# Side-chain swaps in a minibinder against a bacterial 2OG-Fe(II) oxygenase

The binder covers a patch of strands and loops on a bacterial 2OG-Fe(II) oxygenase. The strands offer mostly hydrophobic side chains, while the loops add aromatic rings, serines and charged groups.

Target sequence: MSNCSLIKQNGTVFLYPNLFDETEADRLYSELLIDIDWQQEHLKIYGKNVLLPRLTAWYGEKQYTYSGIEMQPRSWTESLLIIKSRIEPLSNTHFNSVLLNLYRDGNDSVSWHSDDEPELGKNPIIGSVSFGATRRFSLKHRYDRNLKRIDVELTHGSFLLMAEETQHYWLHQIPKTKKSTTPRINLTFRMIH

The binder has 63 residues and three helices, and starts as: DREEVRELFRELMRAMRRLGFADRAVKEVEAAFDEAMAKANPKELEEFKKELREYIKFLRRFL

Co-folded model of the target and the binder:
Amino acid sequence: MSNCSLIKQNGTVFLYPNLFDETEADRLYSELLIDIDWQQEHLKIYGKNVLLPRLTAWYGEKQYTYSGIEMQPRSWTESLLIIKSRIEPLSNTHFNSVLLNLYRDGNDSVSWHSDDEPELGKNPIIGSVSFGATRRFSLKHRYDRNLKRIDVELTHGSFLLMAEETQHYWLHQIPKTKKSTTPRINLTFRMIH
Amino acid sequence: DREEVRELFRELMRAMRRLGFADRAVKEVEAAFDEAMAKANPKELEEFKKELREYIKFLRRFL
Repeated sequence: MSNCSLIKQNGTVFLYPNLFDETEADRLYSELLIDIDWQQEHLKIYGKNVLLPRLTAWYGEKQYTYSGIEMQPRSWTESLLIIKSRIEPLSNTHFNSVLLNLYRDGNDSVSWHSDDEPELGKNPIIGSVSFGATRRFSLKHRYDRNLKRIDVELTHGSFLLMAEETQHYWLHQIPKTKKSTTPRINLTFRMIH
Repeated sequence: DREEVRELFRELMRAMRRLGFADRAVKEVEAAFDEAMAKANPKELEEFKKELREYIKFLRRFL
């Protein structure tokens, strides 16, 4: 049975709702909560210490530079390698970076954006793995307002793959929800060039 | 030059809102920026542009 793209033009987006079954997803969720070095990052800006609103962690192989300082990612853990090895064949690419976000409850969100930083290359392949609470994921076209918004559920053990020109033409978000939710872990795998 | 710095600052504010920062945190940064801009000389304005680009890049990594 072939998987069909959620968008019909200007990119491709695939959803695998049960890539990890409930037992494996429960195990990976528990391991990630314990083993990941969760940080609340900060930025000192004009004398103010501004905290990012989510817990995050960055793992991978490629260094980044910030304010002239070369930042080292943490090395892959066993759980991360299991996840990475499962999704790479489906993505037809190698991932050298993962950003983990912990959404603590329904108030944690990210508004409309694209993954379009230059170091990701022209048509980045983005792999998004979710564990824990289900959250809505929305896509809307940047330019054609006649195209309907697409809403899907990112469930426990699901994998969402964005490829081709998606980041040039589509915005995505995880909206806030008033539903009482438990935490959600998102893993966003990327190839950093 | 002052206009270019303000454009970059608006981009930073958009990044902060996209990430879900509370309105109070955004307003505190806005107030601090306004104070810094009032005191800035041309050399400091060039440094502000460089710093703002780095802040924007940093925040976008968490989207």

All structures and binding effects here are model predictions, not experimental observations. Each trial alters the baseline, the best design so far, and its swaps are carried forward only if they improve on it.

Trial 1. F48D, in helix 3, is favored by the calculation and enters the baseline. The phenylalanine rests against target Y46; aspartate keeps that contact and adds a hydrogen bond. Binder F9 and M16 also gain contacts with target Y46 and V50, respectively. A smaller, polar neighbor may suit this tyrosine better than another ring.

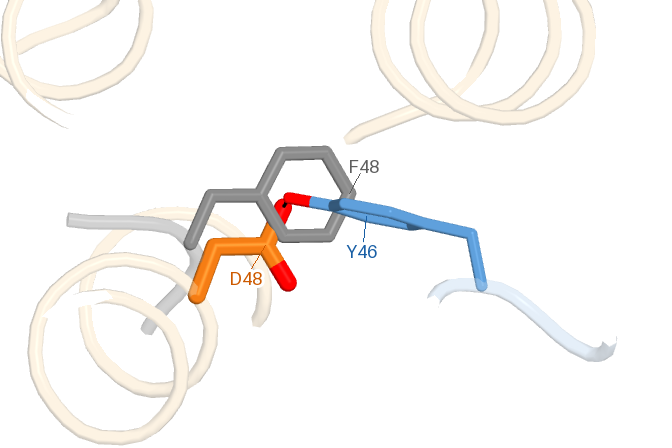
F48D beside target Y46, with the old side chain gray, the new one orange and target residues blue. These views use one predicted model apiece and draw its polar contacts as dashes; the text counts only contacts that most of the models share.

Trial 2. R18K and L19P, in helix 1, are expected to reduce affinity greatly. The original residues hydrogen-bond through their backbones to target S111 and R54, whereas the variant cannot be placed reliably on the target. Proline may distort the helix that presents those bonds, though its effect is not separated from the lysine's.

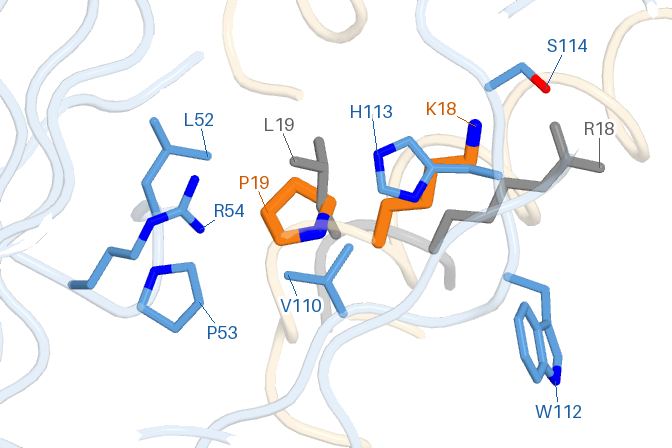
R18K and L19P with target residues including R54, V110 and W112.

Trial 3. The calculation disfavors E28R and A32Q in helix 2 combined with E54D in helix 3. Binder Q32 still meets target K48 but leaves Y46, and R28 finds no lasting partner, perhaps repelled by that lysine. Binder D54 gains a hydrogen bond to target S67, while D48 loses its own to target Y46.

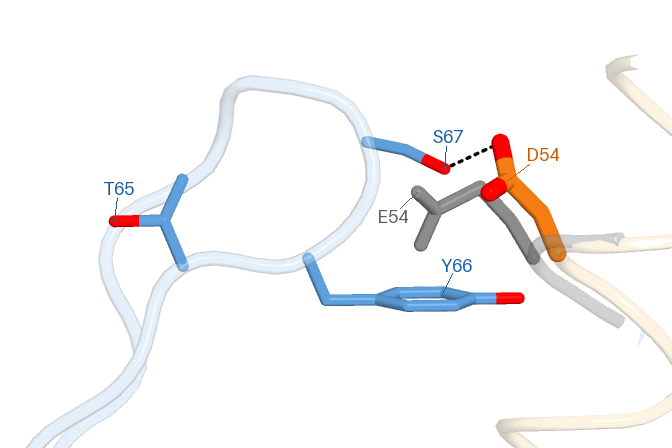
E54D with target T65, Y66 and S67.

Trial 4. M16F in helix 1, F21I in the following loop and F58W in helix 3 are together disfavored. The larger binder residues F16 and W58 add contacts with target L43 and E41, respectively. However, binder F21 spans target V50 through P53, and isoleucine reaches only V50. Losing that broad cover may outweigh the gains.

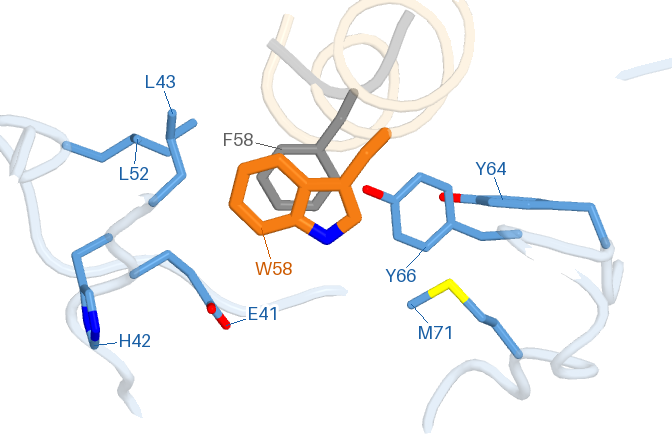
F58W among target residues including E41, L43 and Y66.

Trial 5. Lower affinity is expected from L12F and R18Y in helix 1 with L63F at the C-terminus. Binder F12 adds target L43, and Y18 lies along target S111 to H113. Yet binder F63 leaves H113, and M16 and F58 lose target V50 and Y66. The added rings may unsettle the existing fit.

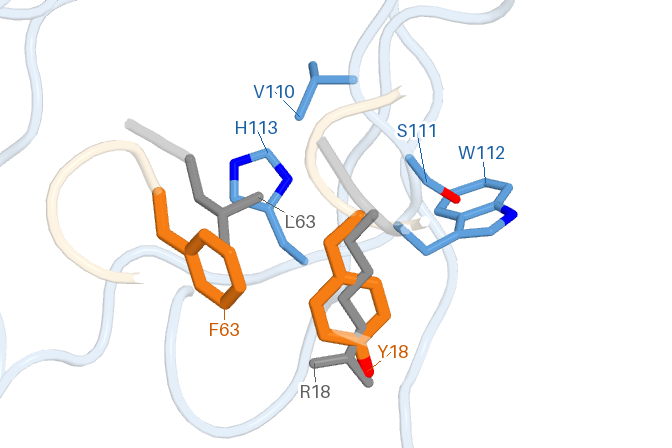
R18Y and L63F with target V110, S111, W112 and H113.

Trial 6. F62Y, at the end of helix 3, leaves predicted affinity about unchanged and is not kept. Both rings sit against target E41, L52, T56 and L99, and tyrosine also shows a backbone hydrogen bond to target R54. This partly polar site seems to accept a hydroxyl without rewarding it.

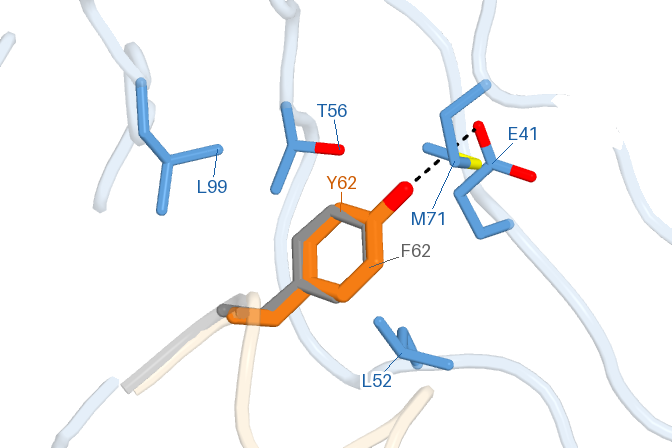
F62Y with target E41, L52, T56, M71 and L99.

Trial 7. F62H makes little difference to the calculation, so the baseline stands. The smaller histidine keeps target L52 and T56 but gives up E41 and L99. Binder F58 picks up target E41 and L52, which may compensate.

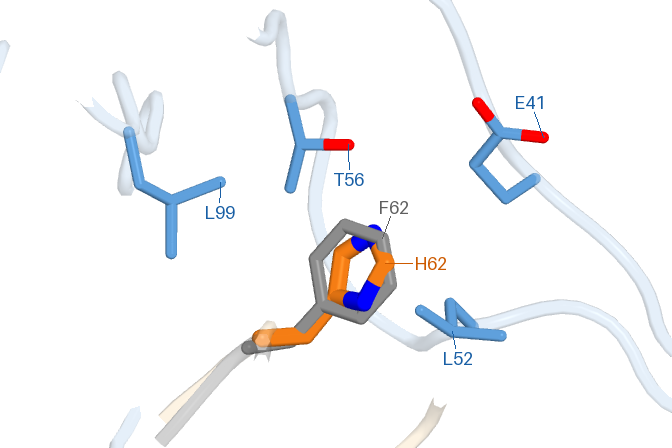
F62H with target E41, L52, T56 and L99.

Trial 8. F9I in helix 1, R61E in helix 3 and the terminal L63A are strongly disfavored. Binder I9 loses target Y46, and A63 loses the backbone hydrogen bond to target R190. Binder E61 forms a salt bridge with R190, but leaves target W58 and sits near target E117 and E119. Repulsion between these carboxylates plausibly adds to the cost of lost packing.

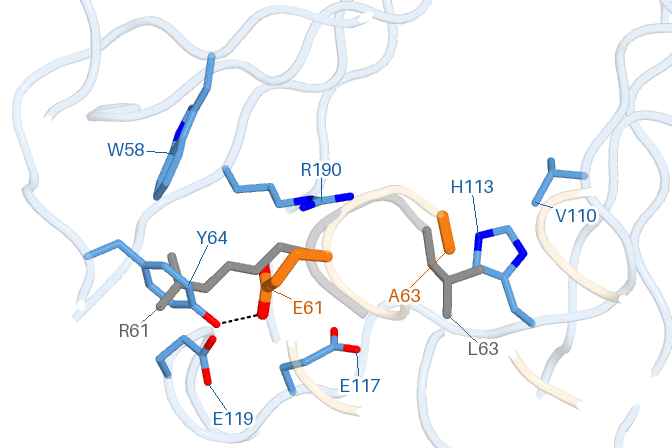
R61E and L63A with target residues including H113, E117, E119 and R190.

Trial 9. Two helix 3 swaps, D48A and F58I, are expected to reduce affinity. Alanine only grazes target Y46, and isoleucine keeps target Y66 but loses L43. Binder Y55 also trades its contacts with target L43 and K44 for Y46. Thinner coverage of this strand may explain the result.

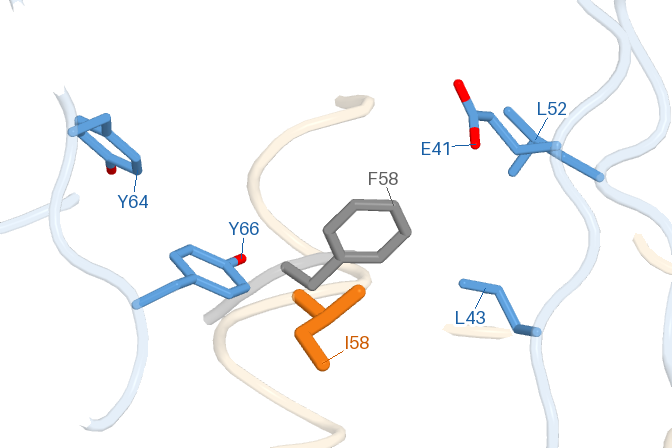
F58I with target E41, L43, L52, Y64 and Y66.

Trial 10. A large drop in affinity is predicted for L52F, E54K and F62P, all in helix 3. The binder shifts on the target. Its F52 gains contact with target Y46, but K54 has no steady partner and P62 largely vacates the site the ring filled. Proline also lacks the amide hydrogen a helix uses, so it may harm both shape and packing.

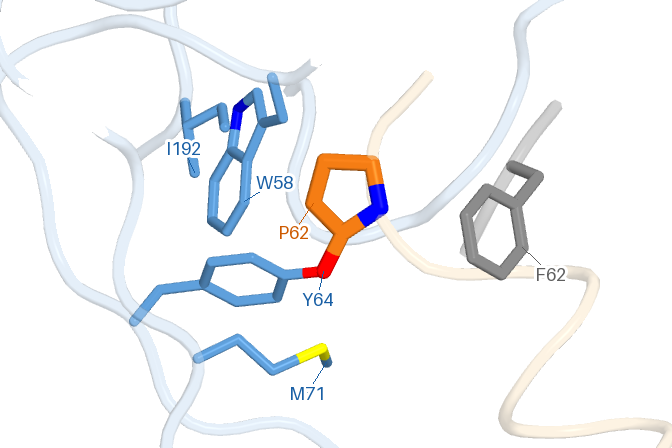
F62P with target W58, Y64, M71 and I192, the old binder superimposed on the new pose.

Trial 11. E28D in helix 2, with D48S and F62Y in helix 3, comes out about level with the baseline, and none is kept. Binder position 28 still only brushes target K48, and Y62 retains the phenylalanine's contacts. Binder S48 hardly reaches target Y46, suggesting that the aspartate's hydrogen bond is dispensable.

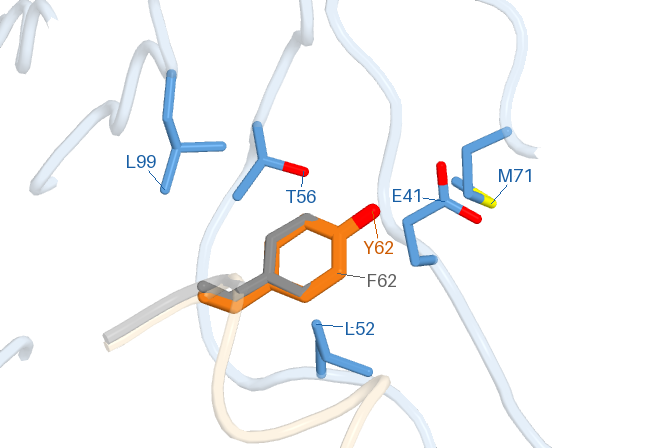
F62Y amid target E41, L52, T56, M71 and L99.

Trial 12. R61K, in helix 3, is roughly neutral in the calculation and is not adopted. Lysine stays against target Y64 and exchanges contact with target W58 for a salt bridge to target E119. The gain and loss may cancel.

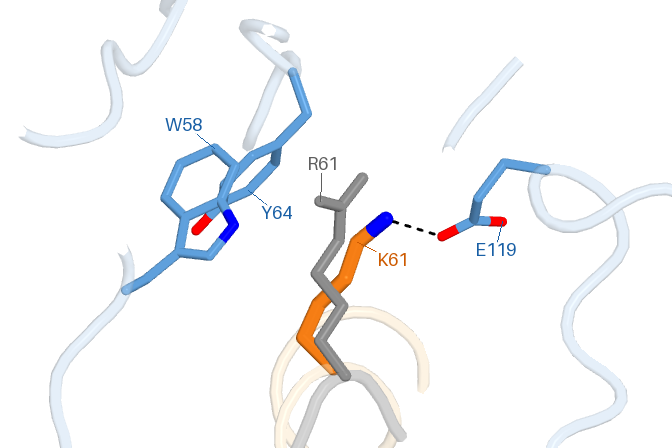
R61K with target W58, Y64 and E119.

Trial 13. K57A and R61M, in helix 3, are expected to enhance affinity, and both join the baseline. Where binder K57 has no steady partner, alanine touches target I69 and hydrogen-bonds through its backbone to target S67. Position 61 moves from target W58 and Y64 to Y66, I69 and M71. Uncharged side chains probably suit this hydrophobic patch, though neither swap is tested alone.

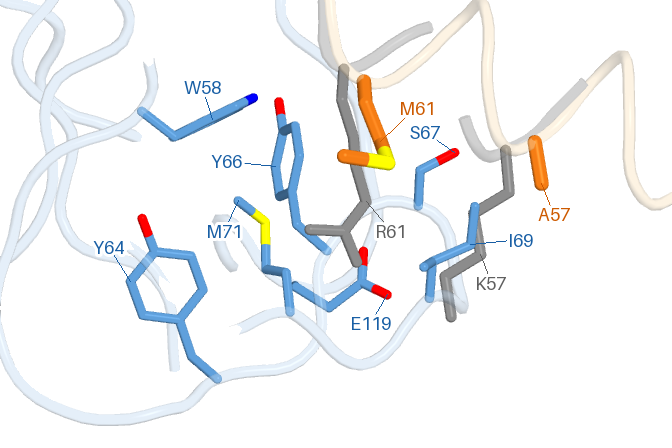
R61M and K57A with target residues including Y66, S67, I69 and M71.

Trial 14. The calculation strongly disfavors M16V in helix 1 with A57D and R60F in helix 3. Valine loses target V50, and phenylalanine forfeits the arginine's salt bridges to target D116 and E117. Binder D57 hydrogen-bonds to target S67, but both it and M61 leave target I69. Lost charge pairing and lost packing may both contribute.

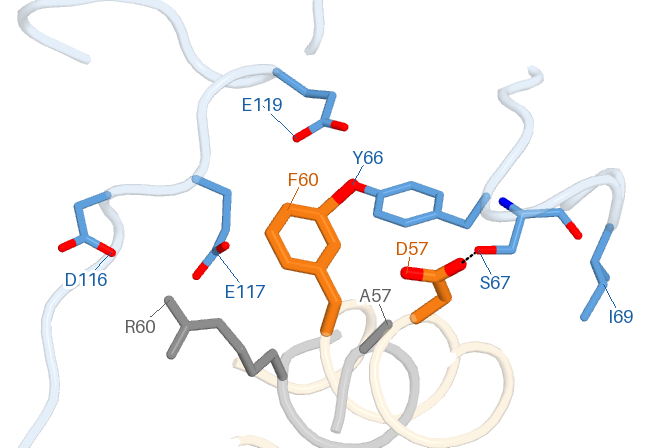
R60F and A57D with target residues including S67, I69, D116 and E117.

Trial 15. A57E and F58R, in helix 3, are expected to weaken binding. Binder R58 gains a salt bridge to target E41 and a hydrogen bond to the backbone of target H42. However, binder positions 57, 58 and 61 all lose target I69. The new polar bonds may not repay the cost of drawing charges out of water.

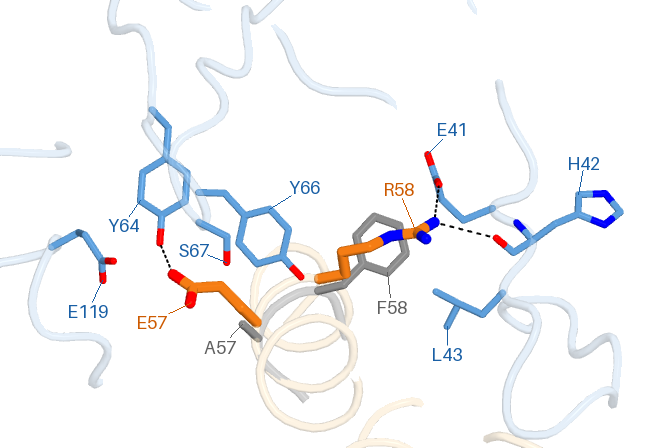
F58R and A57E with target residues including E41, H42, L43 and Y66.

Trial 16. Y55A and F62Y in helix 3, with the terminal L63Q, are favored and become part of the baseline. Alanine gives up a hydrogen bond to the target K44 backbone, and glutamine keeps target H113 but loses the bond to R190. Binder Y62 adds target W58 and a backbone bond to R54, while binder M16 moves from target V50 to L43. F62Y alone is neutral in trial 6, and the contacts do not clearly explain this gain.

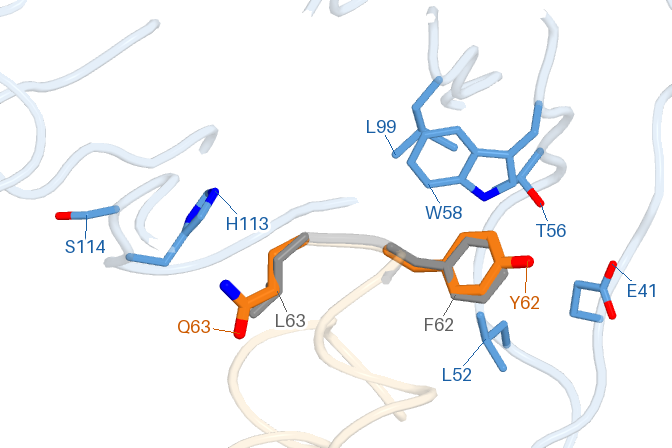
F62Y and L63Q with target residues including T56, W58, L99 and H113.

Trial 17. L19F, in helix 1, is disfavored by the calculation. The residue keeps its backbone hydrogen bond and now lies against target L52, P53 and R54. Meanwhile binder F21 loses target L51, A57 loses target I69, and Y62 loses its bond to R54. The ring seems to gain contacts at the expense of other binder residues.

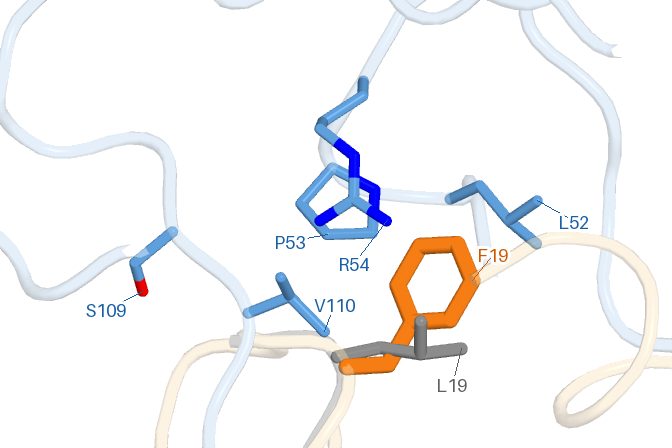
L19F with target L52, P53, R54, S109 and V110.

Trial 18. Reduced affinity is expected for F58W and L59F in helix 3 with the terminal Q63L. Binder F59 spreads across target L43, I45, V50 and L52, and L63 regains the bond to target R190. Tryptophan trades target H42 and L52 for I69, while binder M16, R18 and E28 each lose a contact. Crowding is a possible cause.

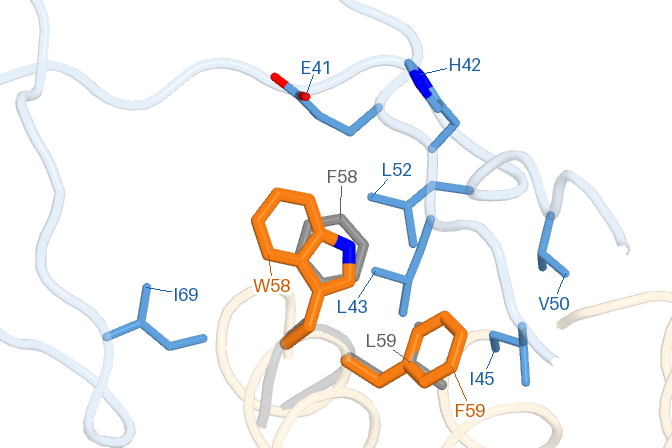
F58W and L59F with target residues including E41, L43, V50 and L52.

The best design is that of trial 16, carrying F48D, Y55A, K57A, R61M, F62Y and L63Q. The calculation strongly favors it over the start and predicts its interface with confidence.

Final sequence: DREEVRELFRELMRAMRRLGFADRAVKEVEAAFDEAMAKANPKELEEDKKELREAIAFLRMYQ

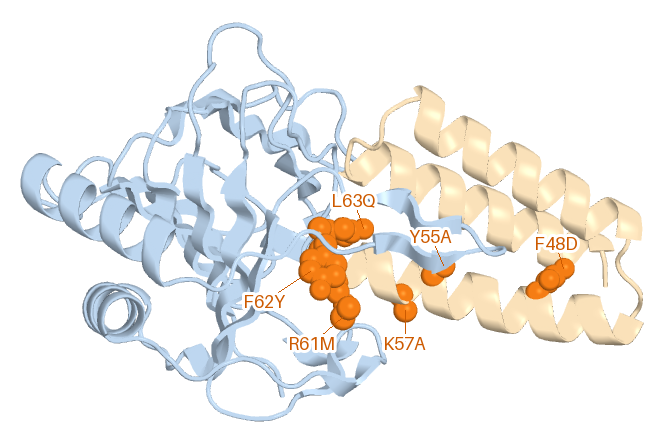
The final complex, with the target pale blue, the binder pale orange and side chains that differ from the start as orange spheres.

What does this target want from a binder? The predictions favor a largely hydrophobic face on helix 3: a small A57 and flexible M61 around target I69, F58 and L59 over target L43, and a ring at 62 against target L52 and T56, where phenylalanine, tyrosine and histidine fare similarly. Around this core, the best design has a positive R60 beside target D116 and E117, a small polar residue at 48 beside target Y46, and an aromatic F21 across target V50 to P53. The backbone at binder positions 18 and 19 bonds to target S111 and R54.

The predictions argue against phenylalanine at binder position 19. With less certainty, because these swaps come in groups, they also disfavor proline at 19 or 62, acidic residues at 57 or 61, and replacing F21, F58 or R60. They tend to reward keeping the whole interface seated over adding bulk at any one spot.